Mutating a nanobody against a DUF4258 protein

The target, a DUF4258 domain-containing protein from Ectothiorhodospiraceae: MTKDGIGHPLGRGDATRLIHELARNADVTRIFSGHARQRMVERQVHADWVDQVLREGHVDQVRQENGSWRYRVVHVDPWGRTAVVTAIPDPLHLVIVTVTRSE

The starting nanobody: QVQLQESGGGLVQAGGSLRLSCAASGNISGINFRGWYRQAPGKERELVAGILSSGFTLYADSVKGRFTISRDNAKNTVYLQMNSLKPEDTAVYYCAVLKSARRGSGSYDEYWGQGTQVTVSS

The predicted pose of the binder on its target:
């Protein structure tokens, strides 16, 4: 398998469509990094909010970090903006790298 | 255990077409992803096209609009229709599948075909 597994980087639109698919696909494993879990506790971000971002948000940023491509998915509700930074190491895994929320 | 057999490669002039096939056999239940990868000499293997069990497809930017992945679930076969071929498409093309070991485990198995050569002359 290549180091990317899916042909990174994806454009924002393609990444949005893929992340929506991965969020809805029962065969896909979500992996929350330790950092993401810590941020969710610190900022009181519920897992259902992360799920909503992944299912309904859009990618607004594509960046490479240490040879790994990251896709920031954002979703806005009346009380704030939630951003979820993701990585996609292969077609069966969606990694939640970090979560931020601003109100 | 999954066995993969590619076919359909060969020599073709630029602008031509080829259709690759990959038949899967063995313990084929639970295959979650099927894809075509290619590797040119001195280069890393790269994704060309993939299809998830849901039917969602993805393509490398370099082949969008020219290549189409499809499947026949009854025959456990995926196809890669390659149109408007260019010399830079020259590579060994590999079929690969990902099969989840257990749902939610984070573990998966990779199975690869032997590869089929595609050569596009200018």
């Amino acid at each position: 398998m290549t180091k990317d597994g899916i042909g990174h980087p994806l454009g924002r639109g393609d990444a949005t469509r893929l992340i929506h698919e991965l969020a809805r696909n029962a065969d896909v494993t979500r992996i929350f990094s330790g950092h993401a879990r810590q941020r969710m506790v610190e900022r009181q971000v519920h897992a259902d909010w992360v799920d909503q971002v992944l299912r309904e948000g859009h990618v607004d940023q594509v960046r490479q970090e240490n040879g790994s491509w990251r896709y920031r998915v954002v979703h806005v509700d009346p009380w704030g903006r939630t951003a979820v930074v993701t990585a996609i190491p292969d077609p069966l895994h969606l990694v939640i790298v970090t979560v931020t929320r601003s109100e | 255990q999954v066995q993969l057999q590619e076919s359909g490669g060969g020599l073709v002039q630029a602008g031509g077409s080829l259709r690759l096939s990959c038949a899967a056999s063995g313990n084929i239940s639970g295959i979650n992803f099927r894809g075509w990868y290619r590797q040119a000499p001195g280069k890393e293997r790269e994704l060309v096209a993939g299809i998830l069990s849901s039917g969602f497809t993805l393509y490398a930017d370099s082949v969008k609009g020219r290549f189409t992945i499809s499947r026949d679930n009854a025959k456990n076969t995926v196809y890669l229709q390659m149109n408007s071929l260019k010399p830079e498409d020259t590579a060994v093309y590999y079929c690969a599948v990902l099969k989840s070991a257990r749902r939610g485990s984070g573990s998966y198995d990779e199975y690869w075909g032997q590869g089929t050569q595609v050569t596009v002359s200018s």

The site combines the target's N-terminal loop (Met1 to Gly7), a helix (Asp14 to Leu22), the loop carrying Asp27, and the stretch from Asp90 to His93. The nanobody's CDR1 loop meets Asp27, Pro91 and Leu92, CDR2 lies against the helix, CDR3 reaches Met1 and Asp90 to His93, and the framework covers the N-terminal loop. Numbering is sequential along each chain, not by an antibody scheme.

All structures and binding outcomes here are computed predictions, not measurements. Each variant is built on and compared with the baseline, the best design so far.

Is it true that F56R+G106T+E110Y would leave binding unaffected?

Prediction: No, binding would drop sharply. In the baseline, binder Phe56 rests on target Arg17, Leu18 and Glu21, Gly106 makes a backbone hydrogen bond to target His93, and Glu110 lies against target Met1. The variant has no reliable placement. An arginine beside target Arg17 could be repelled, but any of the mutations may be responsible. None is kept.

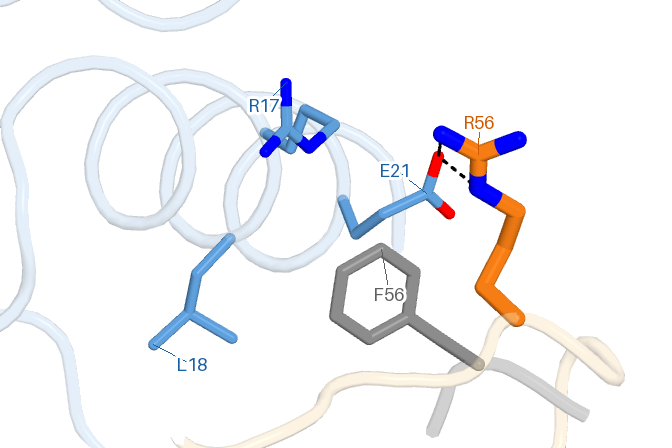
F56R beside target Arg17, Leu18 and Glu21, with the old side chain gray, the new one orange and target residues blue. The close-ups each come from a single predicted structure, whose polar contacts are dashed; the discussion ignores those that don't recur across predictions.

Does S53Q+F56W+Y108F make the nanobody bind better?

Prediction: No, it binds far worse, and the baseline stays. Phenylalanine lacks the hydroxyl that lets binder Tyr108 hydrogen-bond to target Asp90, and glutamine may be too long to copy the bond from Ser53 to target Asp27. Tryptophan adds bulk against the helix. With no dependable model of the complex, these remain possible causes.

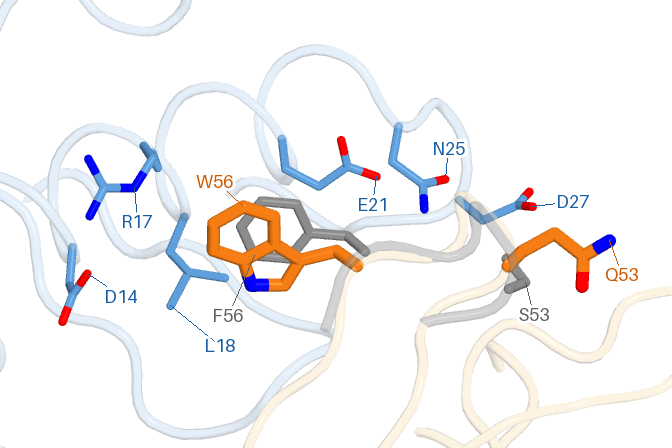
F56W and S53Q near target Arg17, Leu18, Glu21 and Asp27.

Should we expect F56L+L98A to leave binding intact, or change it?

Prediction: Change it, much for the worse, so neither mutation is kept. Binder Leu98 nestles against target Met1, Pro91 and Leu92, while Phe56 covers the helix. Shrinking both plausibly strips hydrophobic packing from separate parts of the site, though the variant's own contacts are uncertain.

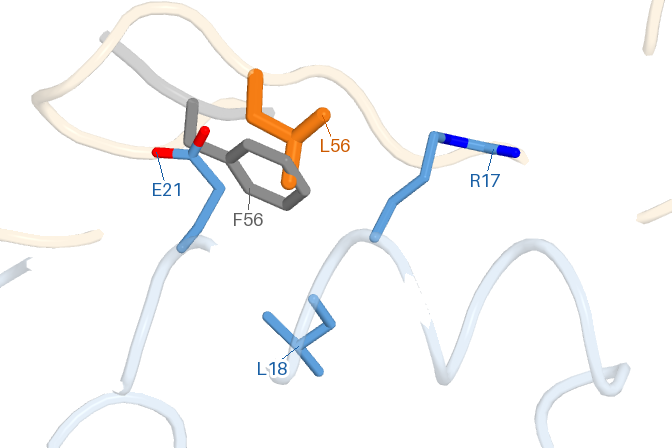
F56L against target Arg17, Leu18 and Glu21.

Is it true that L52Y+Y108W would leave binding unaffected?

Prediction: No, binding would rise, and this becomes the baseline. Binder Leu52 touches target Glu21 and Pro91, whereas Tyr52 lies on Leu18, Leu22 and Pro91 and hydrogen-bonds to the Pro91 backbone. Binder Trp108 keeps tyrosine's contacts with target Asp90 and His93, adding packing against Met1 and Leu92 and a hydrogen bond to His93.

Elsewhere, binder Tyr37 settles against target Gly5, and Ser53 loses its bond to target Asp27. Large rings bearing a hydrogen-bond donor seem to suit these partly hydrophobic surfaces, but this variant cannot divide the credit between them.

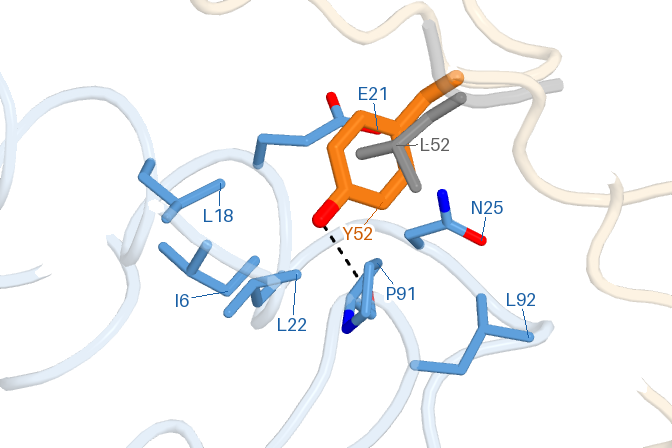
L52Y among target Leu18, Glu21, Leu22 and Pro91.

Does N32S+F33I+F56S improve binding?

Prediction: No, binding is far weaker, and the baseline stands. Binder Asn32 hydrogen-bonds to target Asp27 and touches Leu92, while Phe33 sits on target Pro91. The variant finds no convincing position, perhaps because it shortens that polar side chain and removes the rings at both 33 and 56.

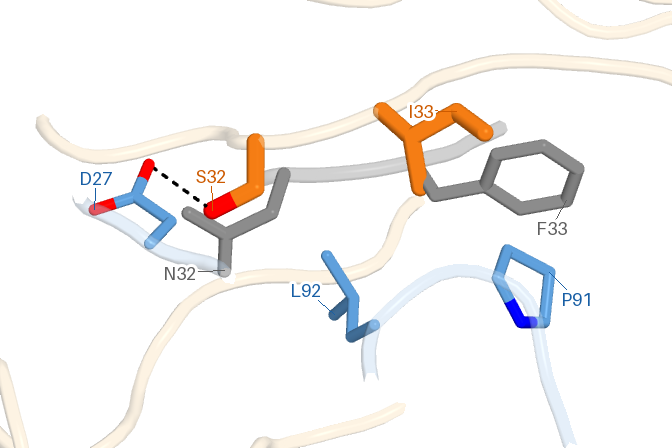
N32S and F33I near target Asp27, Pro91 and Leu92.

Should we expect Y52V+E110V to preserve binding, or change it?

Prediction: Change it, greatly for the worse, and the pair is dropped. Valine has neither the reach of binder Tyr52 toward the target's leucines nor its hydroxyl. Nor can its side chain replace the hydrogen bond that binder Glu110 makes to the target's Met1 backbone in this baseline. Either loss could matter, and the new arrangement is unresolved.

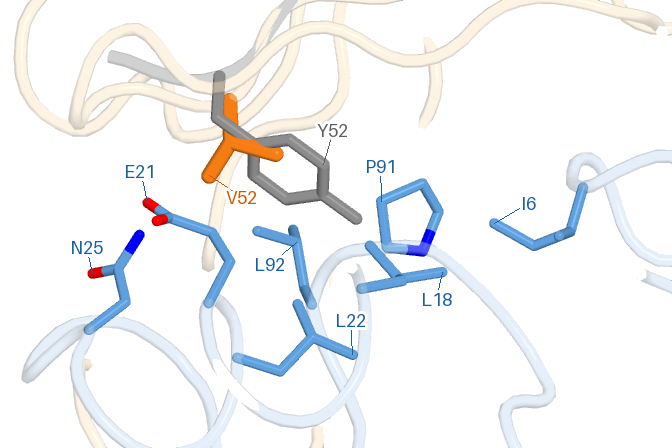
Y52V among target Leu18, Leu22 and Pro91.

Is it true that F56V+G106D would have no effect on binding?

Prediction: No, binding would fall steeply, so the baseline is unchanged. Valine probably covers less of the helix than binder Phe56. Aspartate restricts the backbone where Gly106 bonds to target His93, and may bring negative charge near target Asp90. No trustworthy structure is available to test either idea.

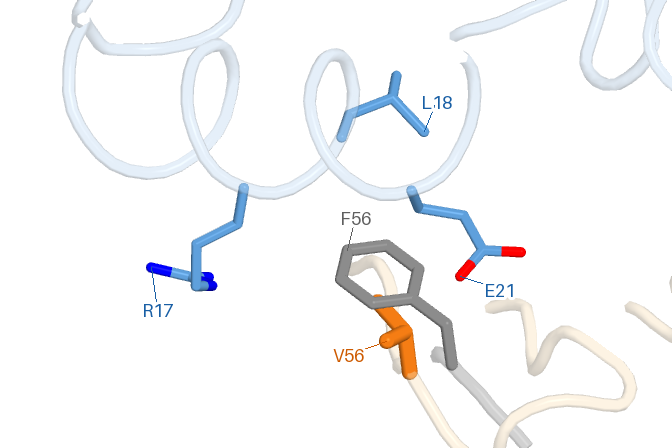
F56V beside target Arg17, Leu18 and Glu21.

Does F33Y+L58I+R103Y make the nanobody bind better?

Prediction: Yes, binding goes up, and all three mutations join the baseline. Binder Tyr33 keeps phenylalanine's contact with target Pro91 and also reaches Met1. Binder Ile58 only grazes target Ile6 and Leu18, as leucine does, and now Gly5 too. Position 103 has no lasting target contact as either arginine or tyrosine.

The hydrogen bond from binder Ser53 to target Asp27 also returns. The extra reach of Tyr33 is an appealing explanation, but no mutation here is tested alone.

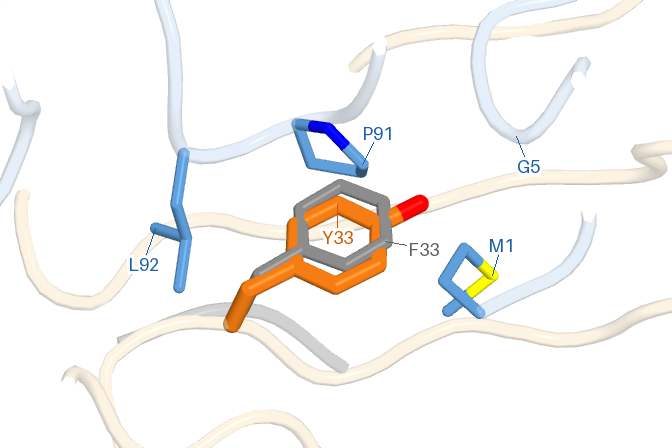
F33Y near target Met1, Gly5, Pro91 and Leu92.

Should we expect Y33R+S54T+G106S to leave binding intact, or change it?

Prediction: Change it, much for the worse, and nothing carries forward. Arginine puts a charge where binder Tyr33 meets nonpolar target Met1 and Pro91. Threonine's methyl may disturb the hydrogen bond from binder Ser54 to target Glu21, and serine removes glycine's flexibility at 106. The variant cannot be placed well enough to say which matters.

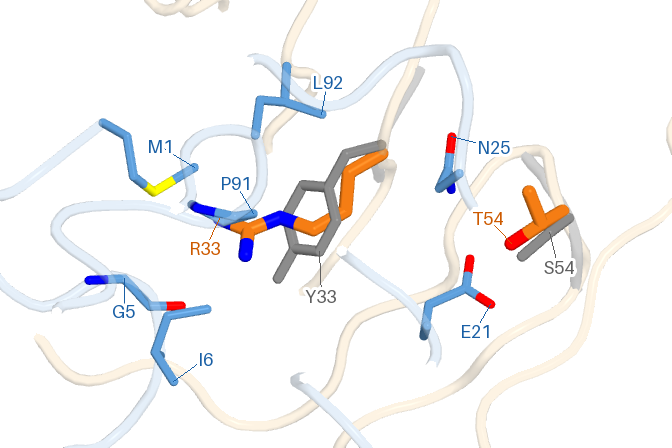
S54T and Y33R, laid onto the earlier design's pose, near target Met1, Glu21 and Pro91.

Is it true that Y52L+F56Y+G106E would leave binding unaffected?

Prediction: No, binding would drop a long way, and the baseline holds. Leucine gives up the ring and hydroxyl of binder Tyr52, glutamate replaces the compact glycine by target His93, and no clear binding geometry emerges. In such company, the modest addition of a hydroxyl at 56 cannot be judged.

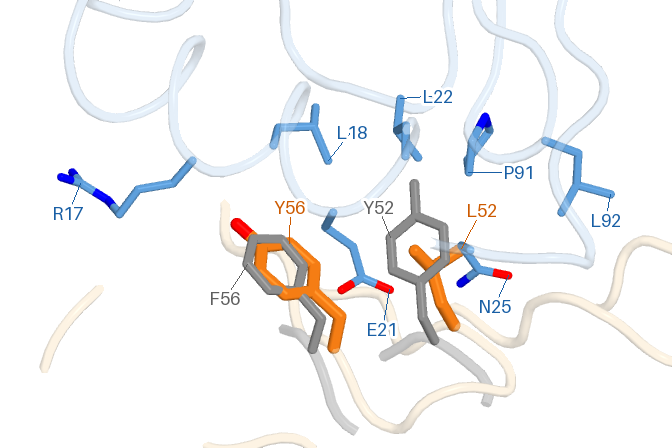
Y52L and F56Y beside target Arg17, Leu18, Glu21, Leu22 and Pro91.

Does Y52L+F56I+W108F strengthen binding?

Prediction: No, binding is much weaker, and the variant is set aside. In the current baseline, binder Trp108 lies against target Asp90, Leu92 and His93, without its earlier hydrogen bonds. Each mutation swaps an aromatic side chain for something smaller, so lost packing is a reasonable guess, although the resulting complex is uncertain.

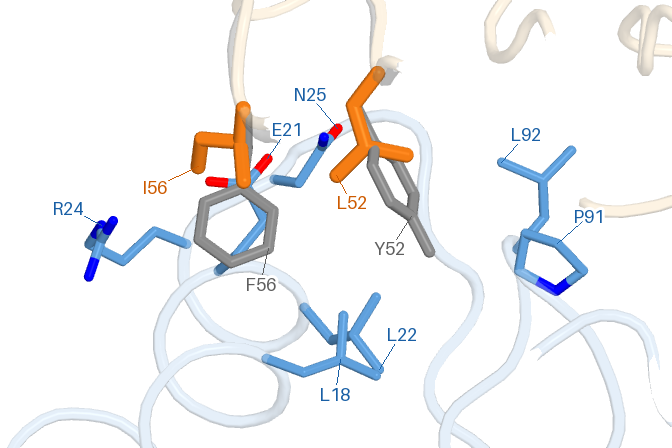
Y52L and F56I, laid onto the earlier design's pose, near target Leu18, Glu21, Leu22 and Pro91.

Should we expect S54G+S107D+E110D to preserve binding, or change it?

Prediction: Change it, greatly for the worse, so the baseline stays. Binder Gly54 loses serine's hydrogen bond to target Glu21. Binder Asp110, one carbon shorter than glutamate, merely brushes target Met1 and no longer bonds to its backbone. Position 107 makes no stable contact before or after. The lost polar contacts are likely causes, though the added charge at 107 may contribute.

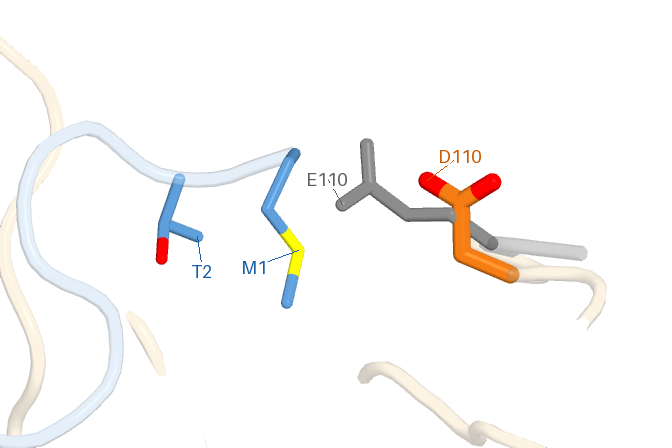
E110D beside target Met1 and Thr2.

Is it true that S54N+F56W+G106Y would make no difference to binding?

Prediction: No, binding would fall sharply, and the mutations are discarded. Each enlarges a binder residue already in contact: Ser54 and Phe56 at the target helix, and Gly106 at target His93. Crowding could explain why the variant has no well-defined fit.

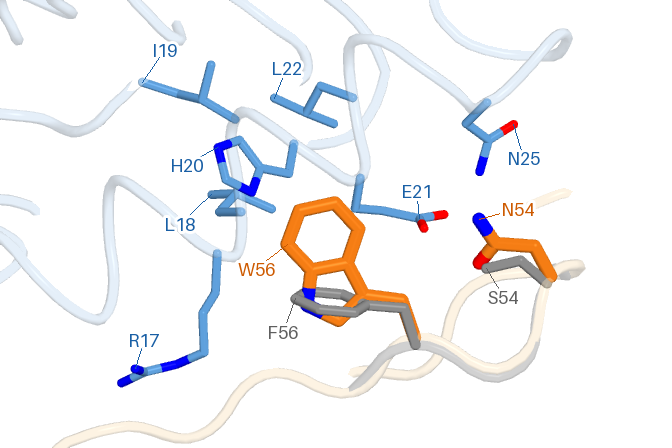
F56W and S54N, laid onto the earlier design's pose, along target Arg17, Leu18, Glu21 and Asn25.

Does N32L+Y52D+S107D make the nanobody bind better?

Prediction: No, it binds far worse, and the baseline remains. Leucine's side chain cannot reproduce the hydrogen bond from binder Asn32 to target Asp27. Aspartate at 52 would put a charge against target Leu18 and Leu22, close to the like-charged Glu21. Both are inferences from the baseline, since this variant's position is unreliable.

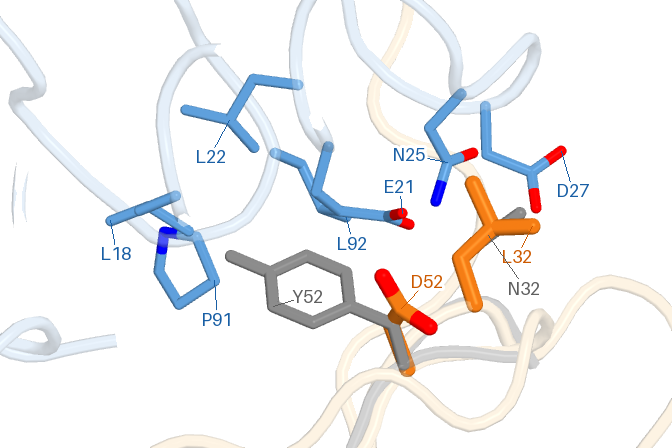
Y52D and N32L, laid onto the earlier design's pose, near target Leu18, Glu21, Leu22 and Asp27.

Should we expect Y52L+S107N to leave binding intact, or change it?

Prediction: Change it, for the worse, so neither is kept. Binder Leu52 returns to touching target Glu21 and Pro91, giving up Leu18, Leu22 and the Pro91 backbone bond. Position 107 has no consistent target contact in either form, which points toward the loss of tyrosine.

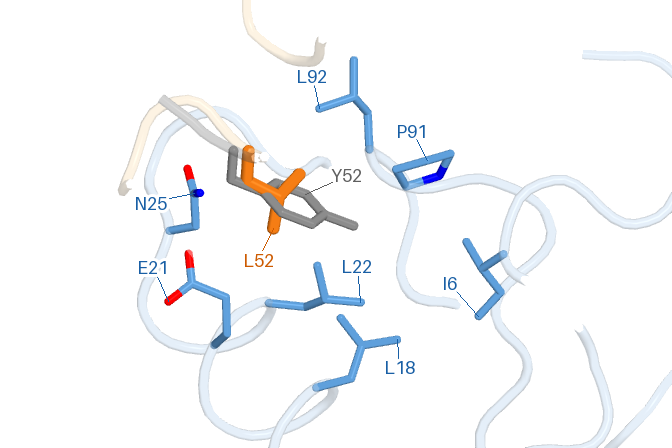
Y52L among target Leu18, Glu21, Leu22 and Pro91.

Is it true that Y52L+D109Y would leave binding unaffected?

Prediction: No, binding would drop, and the baseline is retained. Binder Leu52 again loses the target's leucines and the backbone bond, while neither residue at 109 steadily engages the target. A similar decline with a different partner mutation strengthens the inference that Tyr52 itself matters.

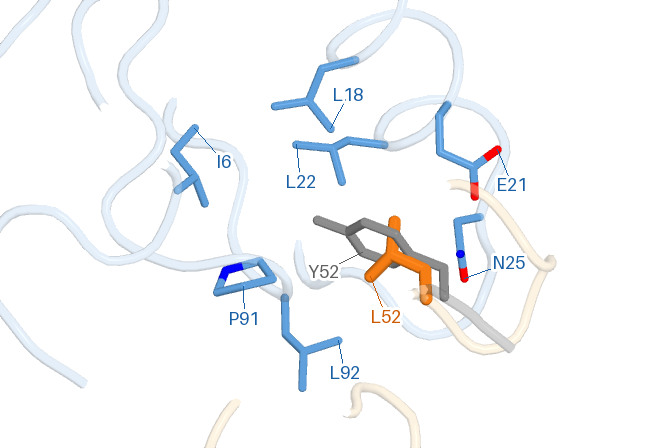
Y52L near target Ile6, Leu18, Glu21, Leu22 and Pro91.

The best design by prediction carries F33Y+L52Y+L58I+R103Y+Y108W: QVQLQESGGGLVQAGGSLRLSCAASGNISGINYRGWYRQAPGKERELVAGIYSSGFTIYADSVKGRFTISRDNAKNTVYLQMNSLKPEDTAVYYCAVLKSARYGSGSWDEYWGQGTQVTVSS

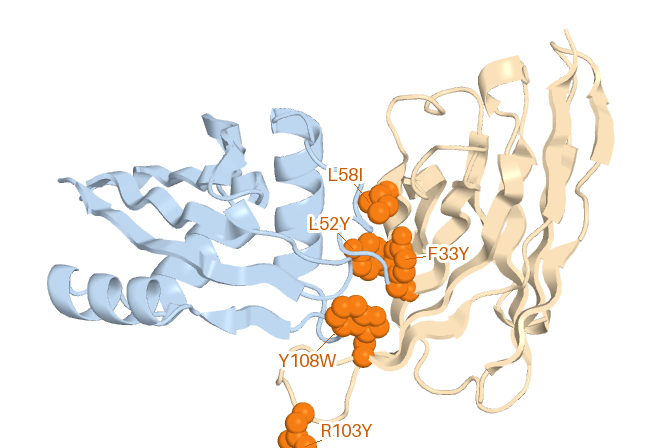
The final complex, with the target pale blue, the binder pale orange and side chains that differ from the start as orange spheres.

The final interface is modelled with confidence, and the predictions favor aromatic and hydrophobic side chains over the target's nonpolar patches. The best-supported choice is binder Tyr52, which bridges target Leu18, Leu22 and Pro91 and bonds to the backbone. Around it, binder Tyr33 and Leu98 cover target Met1 and Pro91, Trp108 covers target Asp90, Leu92 and His93, and Phe56 lies on the helix. Every variant replacing Phe56 or Gly106 fares far worse in prediction, though always with other mutations present.

At the polar contacts, the predictions favor keeping the binder's existing side chains: Asn32 and Ser53 for target Asp27, Ser54 for target Glu21, and Glu110 for the target's Met1 backbone, with Gly106 beside target His93. Framework Tyr37, Leu47 and Trp112 hold the target's N-terminal loop, and Lys64 forms a salt bridge with target Asp14, but these positions are untested.

The predictions argue against shrinking the hydrophobic contact residues, putting charge at binder positions 33, 52 or 56, adding bulk at 54 or 106, and shortening side chains that reach a hydrogen-bond partner.